The target was a conserved domain protein from Cyanophyceae, possibly a single domain of a longer chain. The site was an almost entirely helical surface, and the binder was an 89-residue helical miniprotein.

Target sequence: MQYPVQFQQGIDEFNSGQFYACHDTLEAIWMEAETIEKPFYQGILQIAVAFYHLGNLNWRGGAILLGEGINRLRKFEPEHESVDVETLVDQAVEWLSLVQTTGETGLAQLMEDPPFPLPQVRQTLGESNKSEFK

Starting binder: MSELVKEQIKIAEELIEKVREAFKDKDEETKSSLRQLEKDFEEFKKNPTKRNRDFLQIAIMRIHYFYINDLTEEAYNLIVEAEDVLAQE

Here is the predicted structure of the unmutated complex.
Amino acid sequence: MQYPVQFQQGIDEFNSGQFYACHDTLEAIWMEAETIEKPFYQGILQIAVAFYHLGNLNWRGGAILLGEGINRLRKFEPEHESVDVETLVDQAVEWLSLVQTTGETGLAQLMEDPPFPLPQVRQTLGESNKSEFK
Amino acid sequence: MSELVKEQIKIAEELIEKVREAFKDKDEETKSSLRQLEKDFEEFKKNPTKRNRDFLQIAIMRIHYFYINDLTEEAYNLIVEAEDVLAQE
């Protein structure tokens, strides 16, 4: 990880629902990232922007960007840069299904009282995982 | 100029024309995002370095992500195509 402090800030912003800030933090990392790594940061920030839009009751923008972020992140499953990508994608897919079945007119109530938490970026931990990394 | 850079310039020019059409009657904030895109495109066209391509990509992504509801279907499709083409080196 080239920018571990900044990436942790972006994850913390995502997990606390500061989605616009998460976008800005991860965009800055994206700019300096290696070409092969750029879609990983882009996928996470797209999910953040999707939830920024859903929180502002922009159903269409949220649904489209959520689907795009999912598609980008699938290429990094199950784990990348100590992020549990598979779990993030699974959570995002569940949310996309919920958003689509709820529809635009139900979005306000959905976001006011969601039936399960917003997606969380989980980081893989533990000393055993480090021994597998070369 | 490489064939890849020529393709990148062509797709960016096409998307800018369609975004300009889509944003014609939008508010000043939306039009300002287009002006930033136009500025970054002109810098890339004059000097197609990796850094200027990165600035162009950022400007396109910001329109894509934050002004998605102001885009026509045609402008949206060109943006998605341009993002793929501009990611190549």

The site mixed nonpolar side chains, including Trp30, Met31, Val49, Ile64 and Leu65, with charged ones such as Glu27, Lys38 and Glu68. The binder lay against it mainly through its third helix. Nothing was measured: the structures were predicted, and each substitution's effect was inferred from a computed assessment of the interface. Each variant was built on the running best, initially the starting binder, and compared with it.

## Variant 1: positions 58 and 62

The first substitutions were isoleucine 58 to leucine and arginine 62 to glycine. Ile58 had rested on the target's Glu27, Trp30 and Met31, while Arg62 formed salt bridges with its Asp24 and Glu27. Predicted affinity fell sharply, and the binder could not be placed reliably. Glycine gives up the charge and weakens helices, a plausible cause, although the leucine may have contributed.

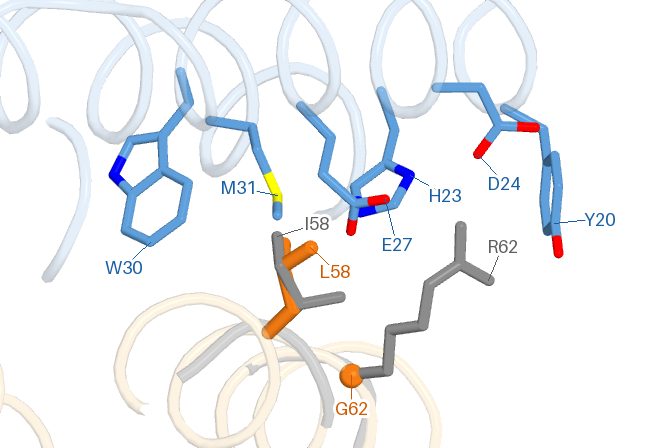
Isoleucine 58 to leucine and arginine 62 to glycine, overlaid on the earlier pose, with old side chains gray, new ones orange, and target residues including Asp24, Glu27 and Trp30 blue. Dashes in these pictures mark polar contacts in a single prediction; a bond that most other predictions lack is treated as absent in the text.

## Variant 2: positions 57, 58 and 62

Glutamine 57 to methionine, at a contact with the target's Trp30, accompanied isoleucine 58 to glycine and arginine 62 to proline at the neighboring acidic patch. The calculation strongly disfavored the set and gave no dependable pose. A glycine and a proline one turn apart probably disrupted the helix as well as removing its contacts.

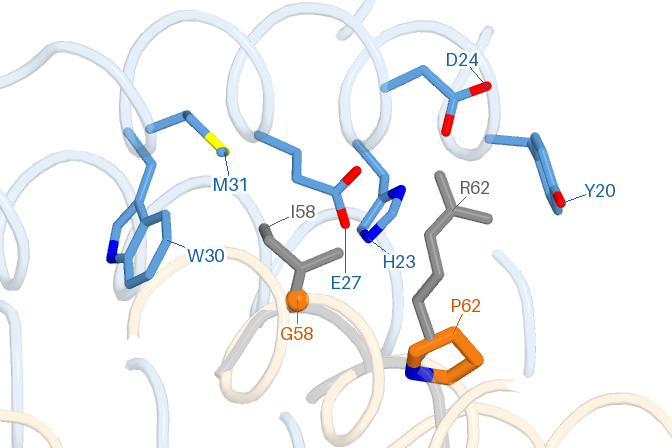
Isoleucine 58 to glycine and arginine 62 to proline, overlaid on the earlier pose near target Glu27, Trp30 and Met31.

## Variant 3: positions 61 and 66

Methionine 61 to alanine and phenylalanine 66 to alanine shortened two large side chains. Met61 had touched the target's Trp30 and Gln42, and Phe66 its Tyr20, His23, Val49 and Tyr52. The variant was predicted to bind far worse, with an uncertain placement. Alanine suits a helix, so lost packing seemed the likelier cause.

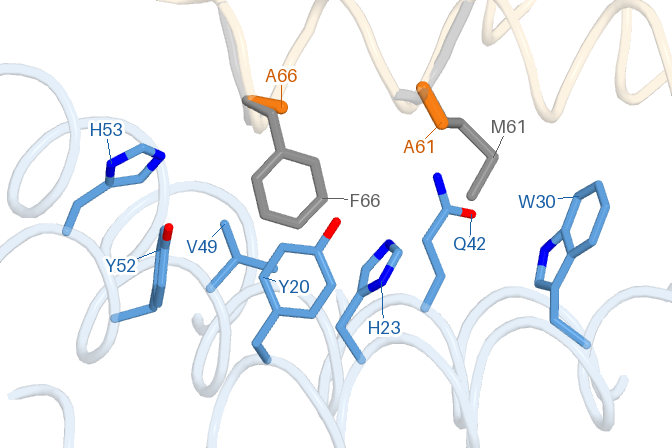
Methionine 61 to alanine and phenylalanine 66 to alanine, overlaid on the earlier pose near target Trp30, Tyr20 and His23.

## Variant 4: positions 66 and 69

Phenylalanine 66 to tryptophan enlarged the ring beside the target's Tyr20 and His23, and asparagine 69 to leucine replaced a hydrogen-bond partner of its Asn58. Together they were computed to be highly unfavorable, and no trustworthy complex emerged. The indole may have been too bulky, and leucine's side chain cannot hydrogen-bond, but the effects were not separated.

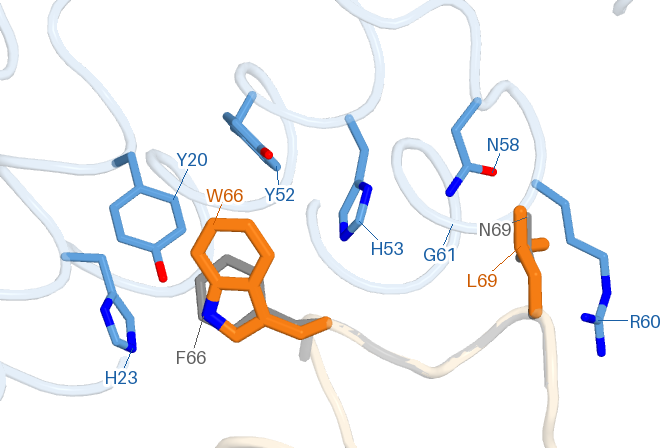
Phenylalanine 66 to tryptophan and asparagine 69 to leucine, overlaid on the earlier pose near target Tyr20, His23 and Asn58.

## Variant 5: positions 54 and 55

Aspartate 54 to methionine and phenylalanine 55 to leucine altered two residues that had leaned on the target's Met31. Predicted affinity was essentially unchanged, and the starting binder remained the running best. The pose was different, however: Met54 met the target's Val93, Leu96 and Ser97, and Leu55 its Arg74. The tie therefore said little about whether the original site tolerated these residues.

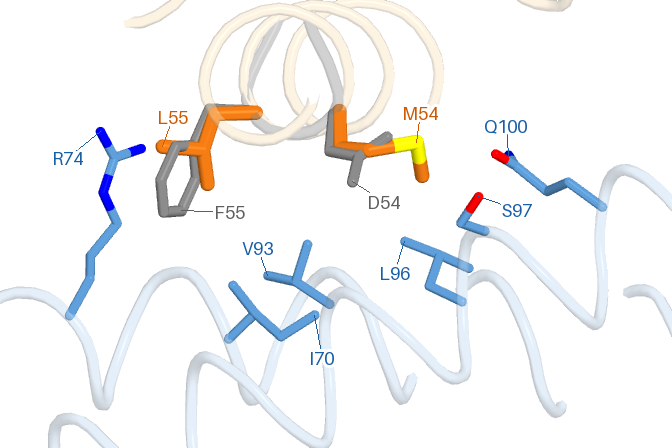
Aspartate 54 to methionine and phenylalanine 55 to leucine, with the old binder overlaid on the new pose near target Arg74, Val93 and Leu96.

## Variant 6: positions 65 and 69

Tyrosine 65 to arginine was paired with asparagine 69 to glutamine, at the contact with target Asn58. Tyr65 had nestled against the target's Leu45, Gln46, Val49 and Leu65, hydrogen-bonding to its Gln42 and, through the backbone, to its His53. The pair was predicted to be very harmful. The binder moved, leaving Arg65 against the target's Trp59 and bonded to the backbone of its Gln100 and Thr101, while Gln69 had no lasting partner. Tyrosine's largely nonpolar pocket probably made a poor home for a charge.

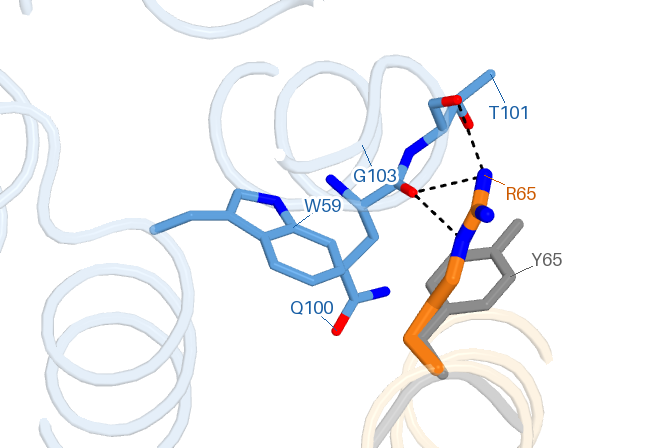
Tyrosine 65 to arginine, with the old binder overlaid on the new pose near target Trp59, Gln100 and Thr101.

## Variant 7: position 61

Methionine 61 to valine changed only the residue lying on the target's Trp30 and Gln42. Predicted affinity dropped steeply, and the docking became uncertain. Short, branched valine presumably lacked methionine's reach across the tryptophan, a shortcoming it shared with the earlier alanine.

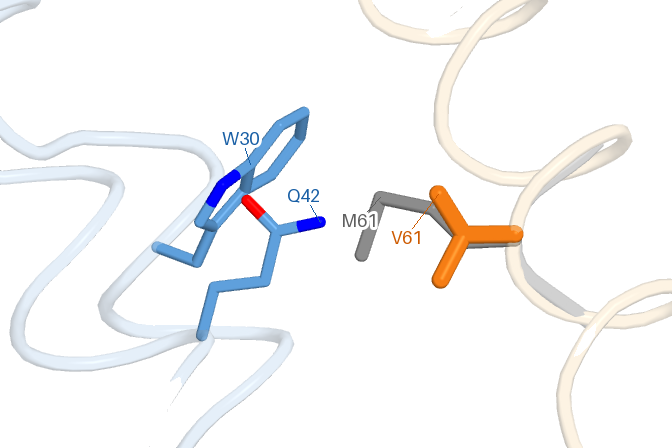
Methionine 61 to valine, overlaid on the earlier pose beside target Trp30 and Gln42.

## Variant 8: positions 55, 66 and 76

The substitutions were phenylalanine 55 to isoleucine, phenylalanine 66 to isoleucine and tyrosine 76 to alanine. Phe55 had touched the target's Met31 and Phe66 the patch around its Tyr20, while Tyr76 lay on its Ile64 and hydrogen-bonded to its Glu68. This variant was predicted to bind better and became the running best.

Ile55 only grazed Met31, Ile66 kept the target's Tyr20 and His23, and Ala76 made no persistent contact. Elsewhere, the binder's Arg51, Asp54 and Arg62 gained, respectively, packing on target Met31, a salt bridge to Lys38 and packing on Glu27. Binder Glu83 lost its bridge to target Arg72. Smaller side chains may have let the helix settle more closely, but no single substitution could take the credit.

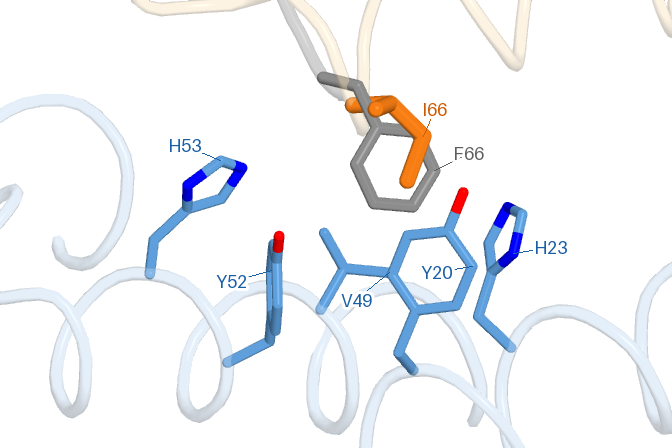
Phenylalanine 66 to isoleucine, with target Tyr20, His23, Val49 and Tyr52.

## Variant 9: position 69

Asparagine 69 to proline removed an amide that both touched and hydrogen-bonded to the target's Asn58. The calculation disfavored it. Pro69 lay against the target's His53 instead, which apparently did not repay the lost bond or any strain on the helix.

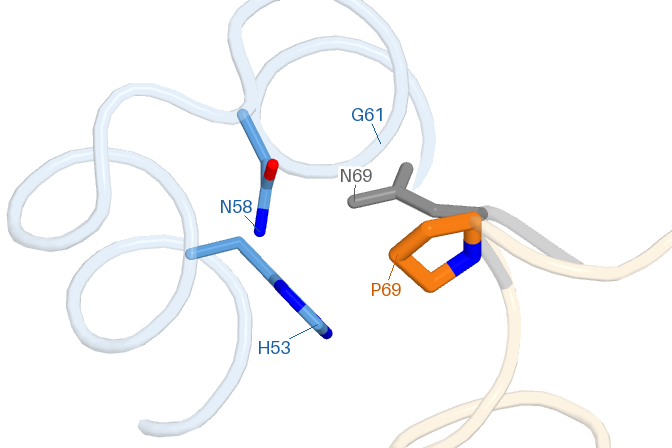
Asparagine 69 to proline, with target His53, Asn58 and Gly61.

## Variant 10: positions 57, 60 and 62

Glutamine 57 to leucine, isoleucine 60 to methionine and arginine 62 to glycine came together. Gln57 had touched target Trp30, Ile60 had no regular partner, and Arg62 lay along target Glu27 in a salt bridge. Binding was predicted to be much worse, and the pose was unresolved. Every variant lacking Arg62 had fared badly, suggesting that the bridge mattered, though each carried other substitutions.

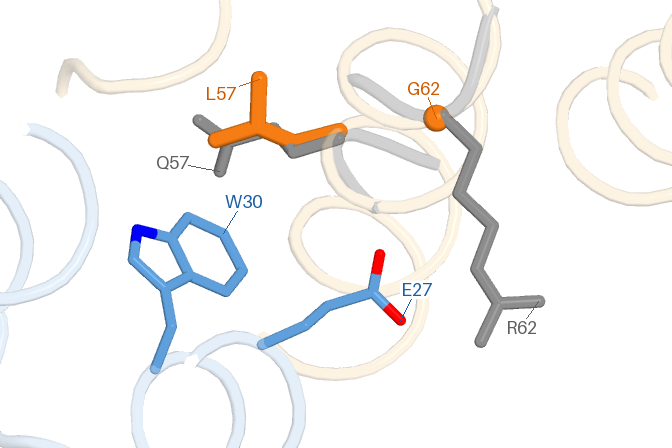
Arginine 62 to glycine and glutamine 57 to leucine, overlaid on the earlier pose beside target Glu27 and Trp30.

## Variant 11: position 55

Isoleucine 55 to methionine lengthened a side chain that just brushed the target's Met31. This was computed to be strongly unfavorable. Met55 did pack against Met31, but the binder's Asp54 lost its salt bridge to target Lys38. Closer packing here may have displaced the neighboring charge, since the starting binder, with Phe55 on Met31, also lacked that bridge.

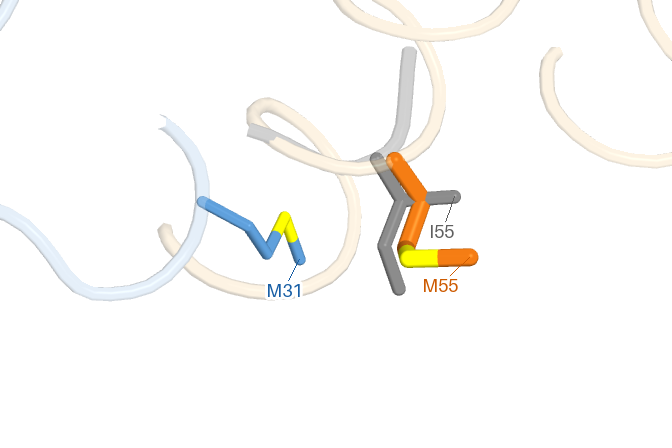
Isoleucine 55 to methionine, beside target Met31.

## Variant 12: positions 66, 68 and 83

Isoleucine 66 to threonine was combined with isoleucine 68 to leucine and glutamate 83 to aspartate. Ile66 had contacted the target's Tyr20 and His23, Ile68 its His53, Gly61, Ile64 and Leu65, and Glu83, faintly, its Gln42 and Arg72. Predicted affinity fell a long way, with no credible pose. A smaller, polar residue at 66 and different branching at 68 could both have spoiled the nonpolar fit.

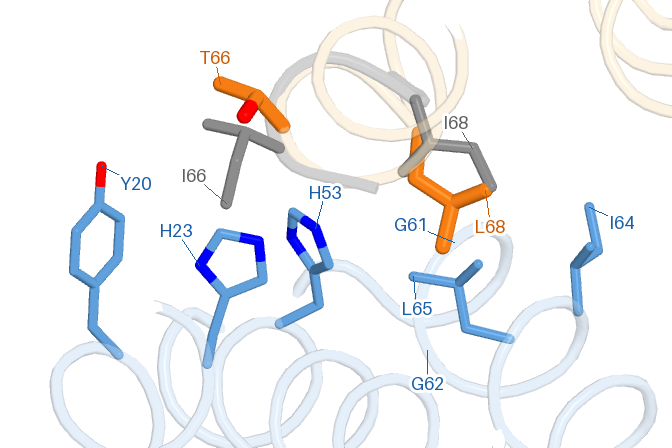
Isoleucine 68 to leucine and isoleucine 66 to threonine, overlaid on the earlier pose near target Tyr20, His23, Ile64 and Leu65.

## Variant 13: position 54

Aspartate 54 to glutamate added one methylene to the residue touching target Met31 and paired with target Lys38. Predicted affinity rose, and the substitution joined the running best. Glu54 kept both contacts, and the binder's Lys50 no longer sat close to Lys38. The longer acid probably held the salt bridge in a geometry that kept the two positive charges apart.

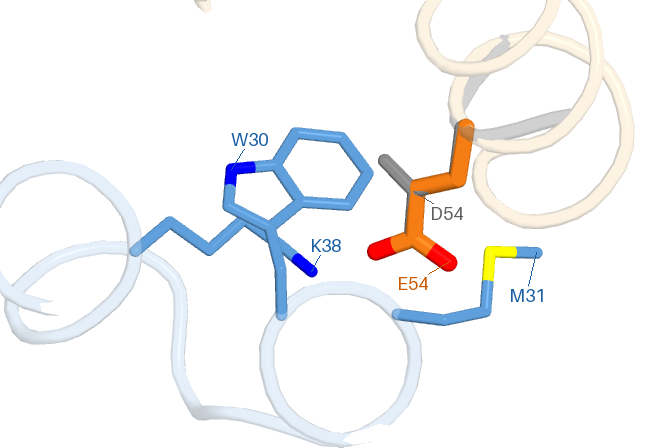
Aspartate 54 to glutamate, with target Trp30, Met31 and Lys38.

## Variant 14: positions 57, 61 and 68

Glutamine 57 to proline and methionine 61 to histidine changed two contacts with target Trp30, while isoleucine 68 to valine trimmed the one with target Ile64 and Leu65. The combination was predicted to be severely harmful and left the binder's position in doubt. Proline within the helix was an obvious suspect, but either of the others could have cost packing.

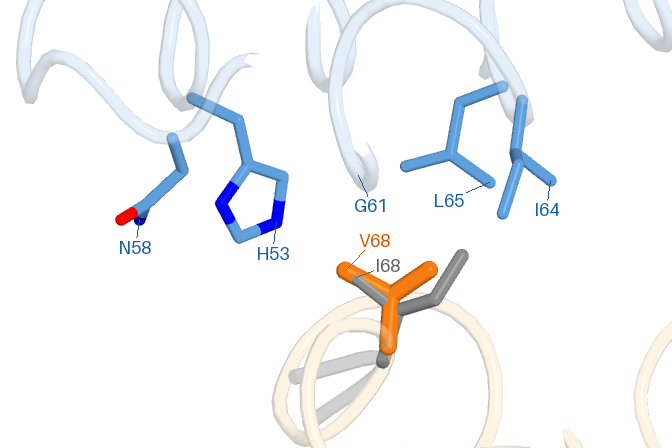
Isoleucine 68 to valine, with target His53, Gly61, Ile64 and Leu65.

## Variant 15: position 66

Isoleucine 66 to valine took one carbon from the side chain resting on target Tyr20 and His23. The variant was predicted to bind far worse. Val66 only skimmed those residues and the target's His53. The position evidently needed a minimum reach, which isoleucine and phenylalanine had and valine, threonine and alanine lacked.

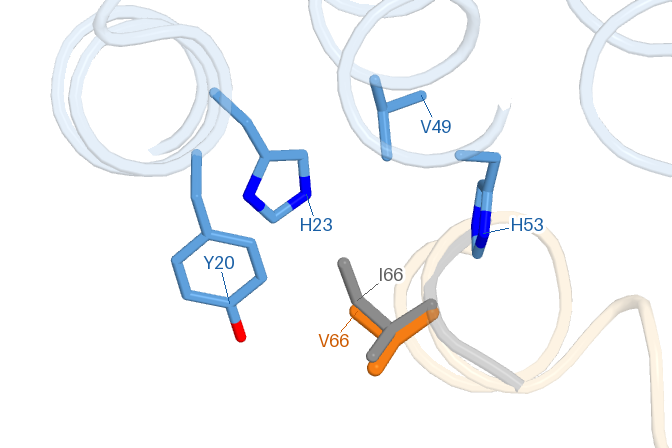
Isoleucine 66 to valine, with target Tyr20, His23, Val49 and His53.

## Variant 16: position 57

Glutamine 57 to aspartate put a short acid in place of the neutral amide on target Trp30. The calculation heavily disfavored it and found no convincing pose. Glutamine's length and neutrality may both have suited the indole, whereas a carboxylate is costly to shield from water there.

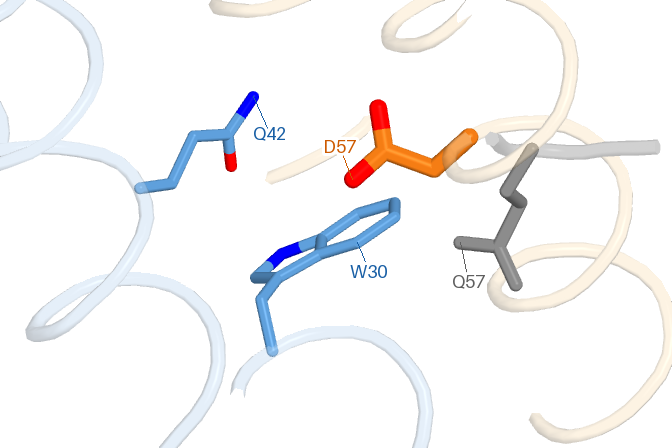
Glutamine 57 to aspartate, with target Trp30 and Gln42.

## Variant 17: positions 57 and 68

Glutamine 57 to arginine, at target Trp30, came with isoleucine 68 to glutamine, at the patch around target Ile64 and Leu65. Predicted affinity plunged. The binder adopted another pose, in which neither new residue held a contact. Adding a charge at one packing position and an amide at another probably undermined the original arrangement.

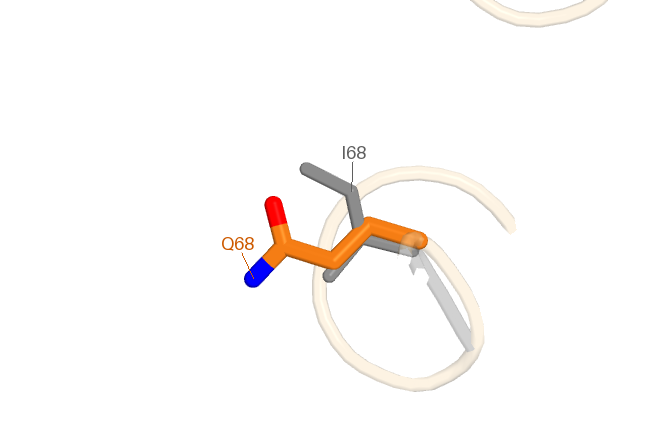
Isoleucine 68 to glutamine, with the old binder overlaid on the new pose and no target residue near enough to draw.

## Variant 18: positions 36 and 76

Glutamine 36 to lysine, in the second helix, accompanied alanine 76 to tyrosine, in the fourth. Neither old residue had consistently touched the target. The pair was predicted to be helpful and was kept. The restored Tyr76 packed against the target's Ile64 and Glu68 and hydrogen-bonded to the latter. Lys36 stayed clear of the target, and binder Tyr65 stopped packing on target Gln42 while keeping its hydrogen bond. The tyrosine was the likelier source of the gain, although it was not tested alone.

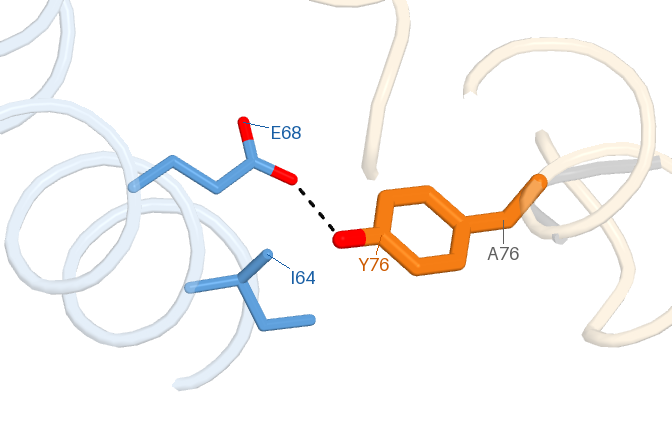
Alanine 76 to tyrosine, with target Ile64 and Glu68.

## What the predictions favored

Variant 18 was the best overall, with a confidently modelled interface and a predicted affinity far above the start. Its net substitutions were glutamine 36 to lysine, aspartate 54 to glutamate, phenylalanine 55 to isoleucine and phenylalanine 66 to isoleucine.

Final binder: MSELVKEQIKIAEELIEKVREAFKDKDEETKSSLRKLEKDFEEFKKNPTKRNREILQIAIMRIHYIYINDLTEEAYNLIVEAEDVLAQE

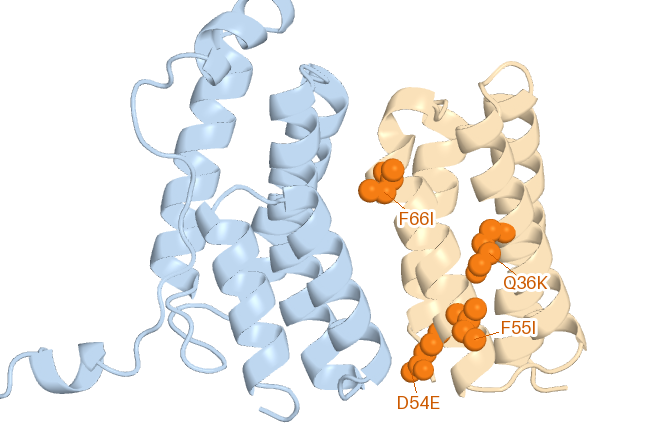
The final complex, with the target pale blue, the binder pale orange and side chains differing from the start as orange spheres.

The predictions favored an unbroken third helix with closely fitted side chains. The binder's neutral Gln57, nonpolar Ile58 and long Met61 covered the target's Trp30. Binder Tyr65 supplied a ring for the pocket at target Leu45 and Val49 and a hydrogen bond to its Gln42. Binder Ile66 reached target Tyr20, and binder Ile68 covered target Ile64 and Leu65.

Around this core, the calculation favored complementary polar groups: binder Glu54 for target Lys38, binder Arg62 for target Glu27, binder Asn69 for target Asn58, and binder Tyr76 for target Glu68. The evidence for Ile58, Arg62, Tyr65, Ile68 and Tyr76 came only from combined substitutions.

The clearest things to avoid, by these predictions, were shortening binder positions 61 or 66, an aspartate at 57, a methionine at 55 and a proline at 69. Variants with glycine or proline earlier in that helix, or with polar residues at its nonpolar contacts, were also consistently disfavored.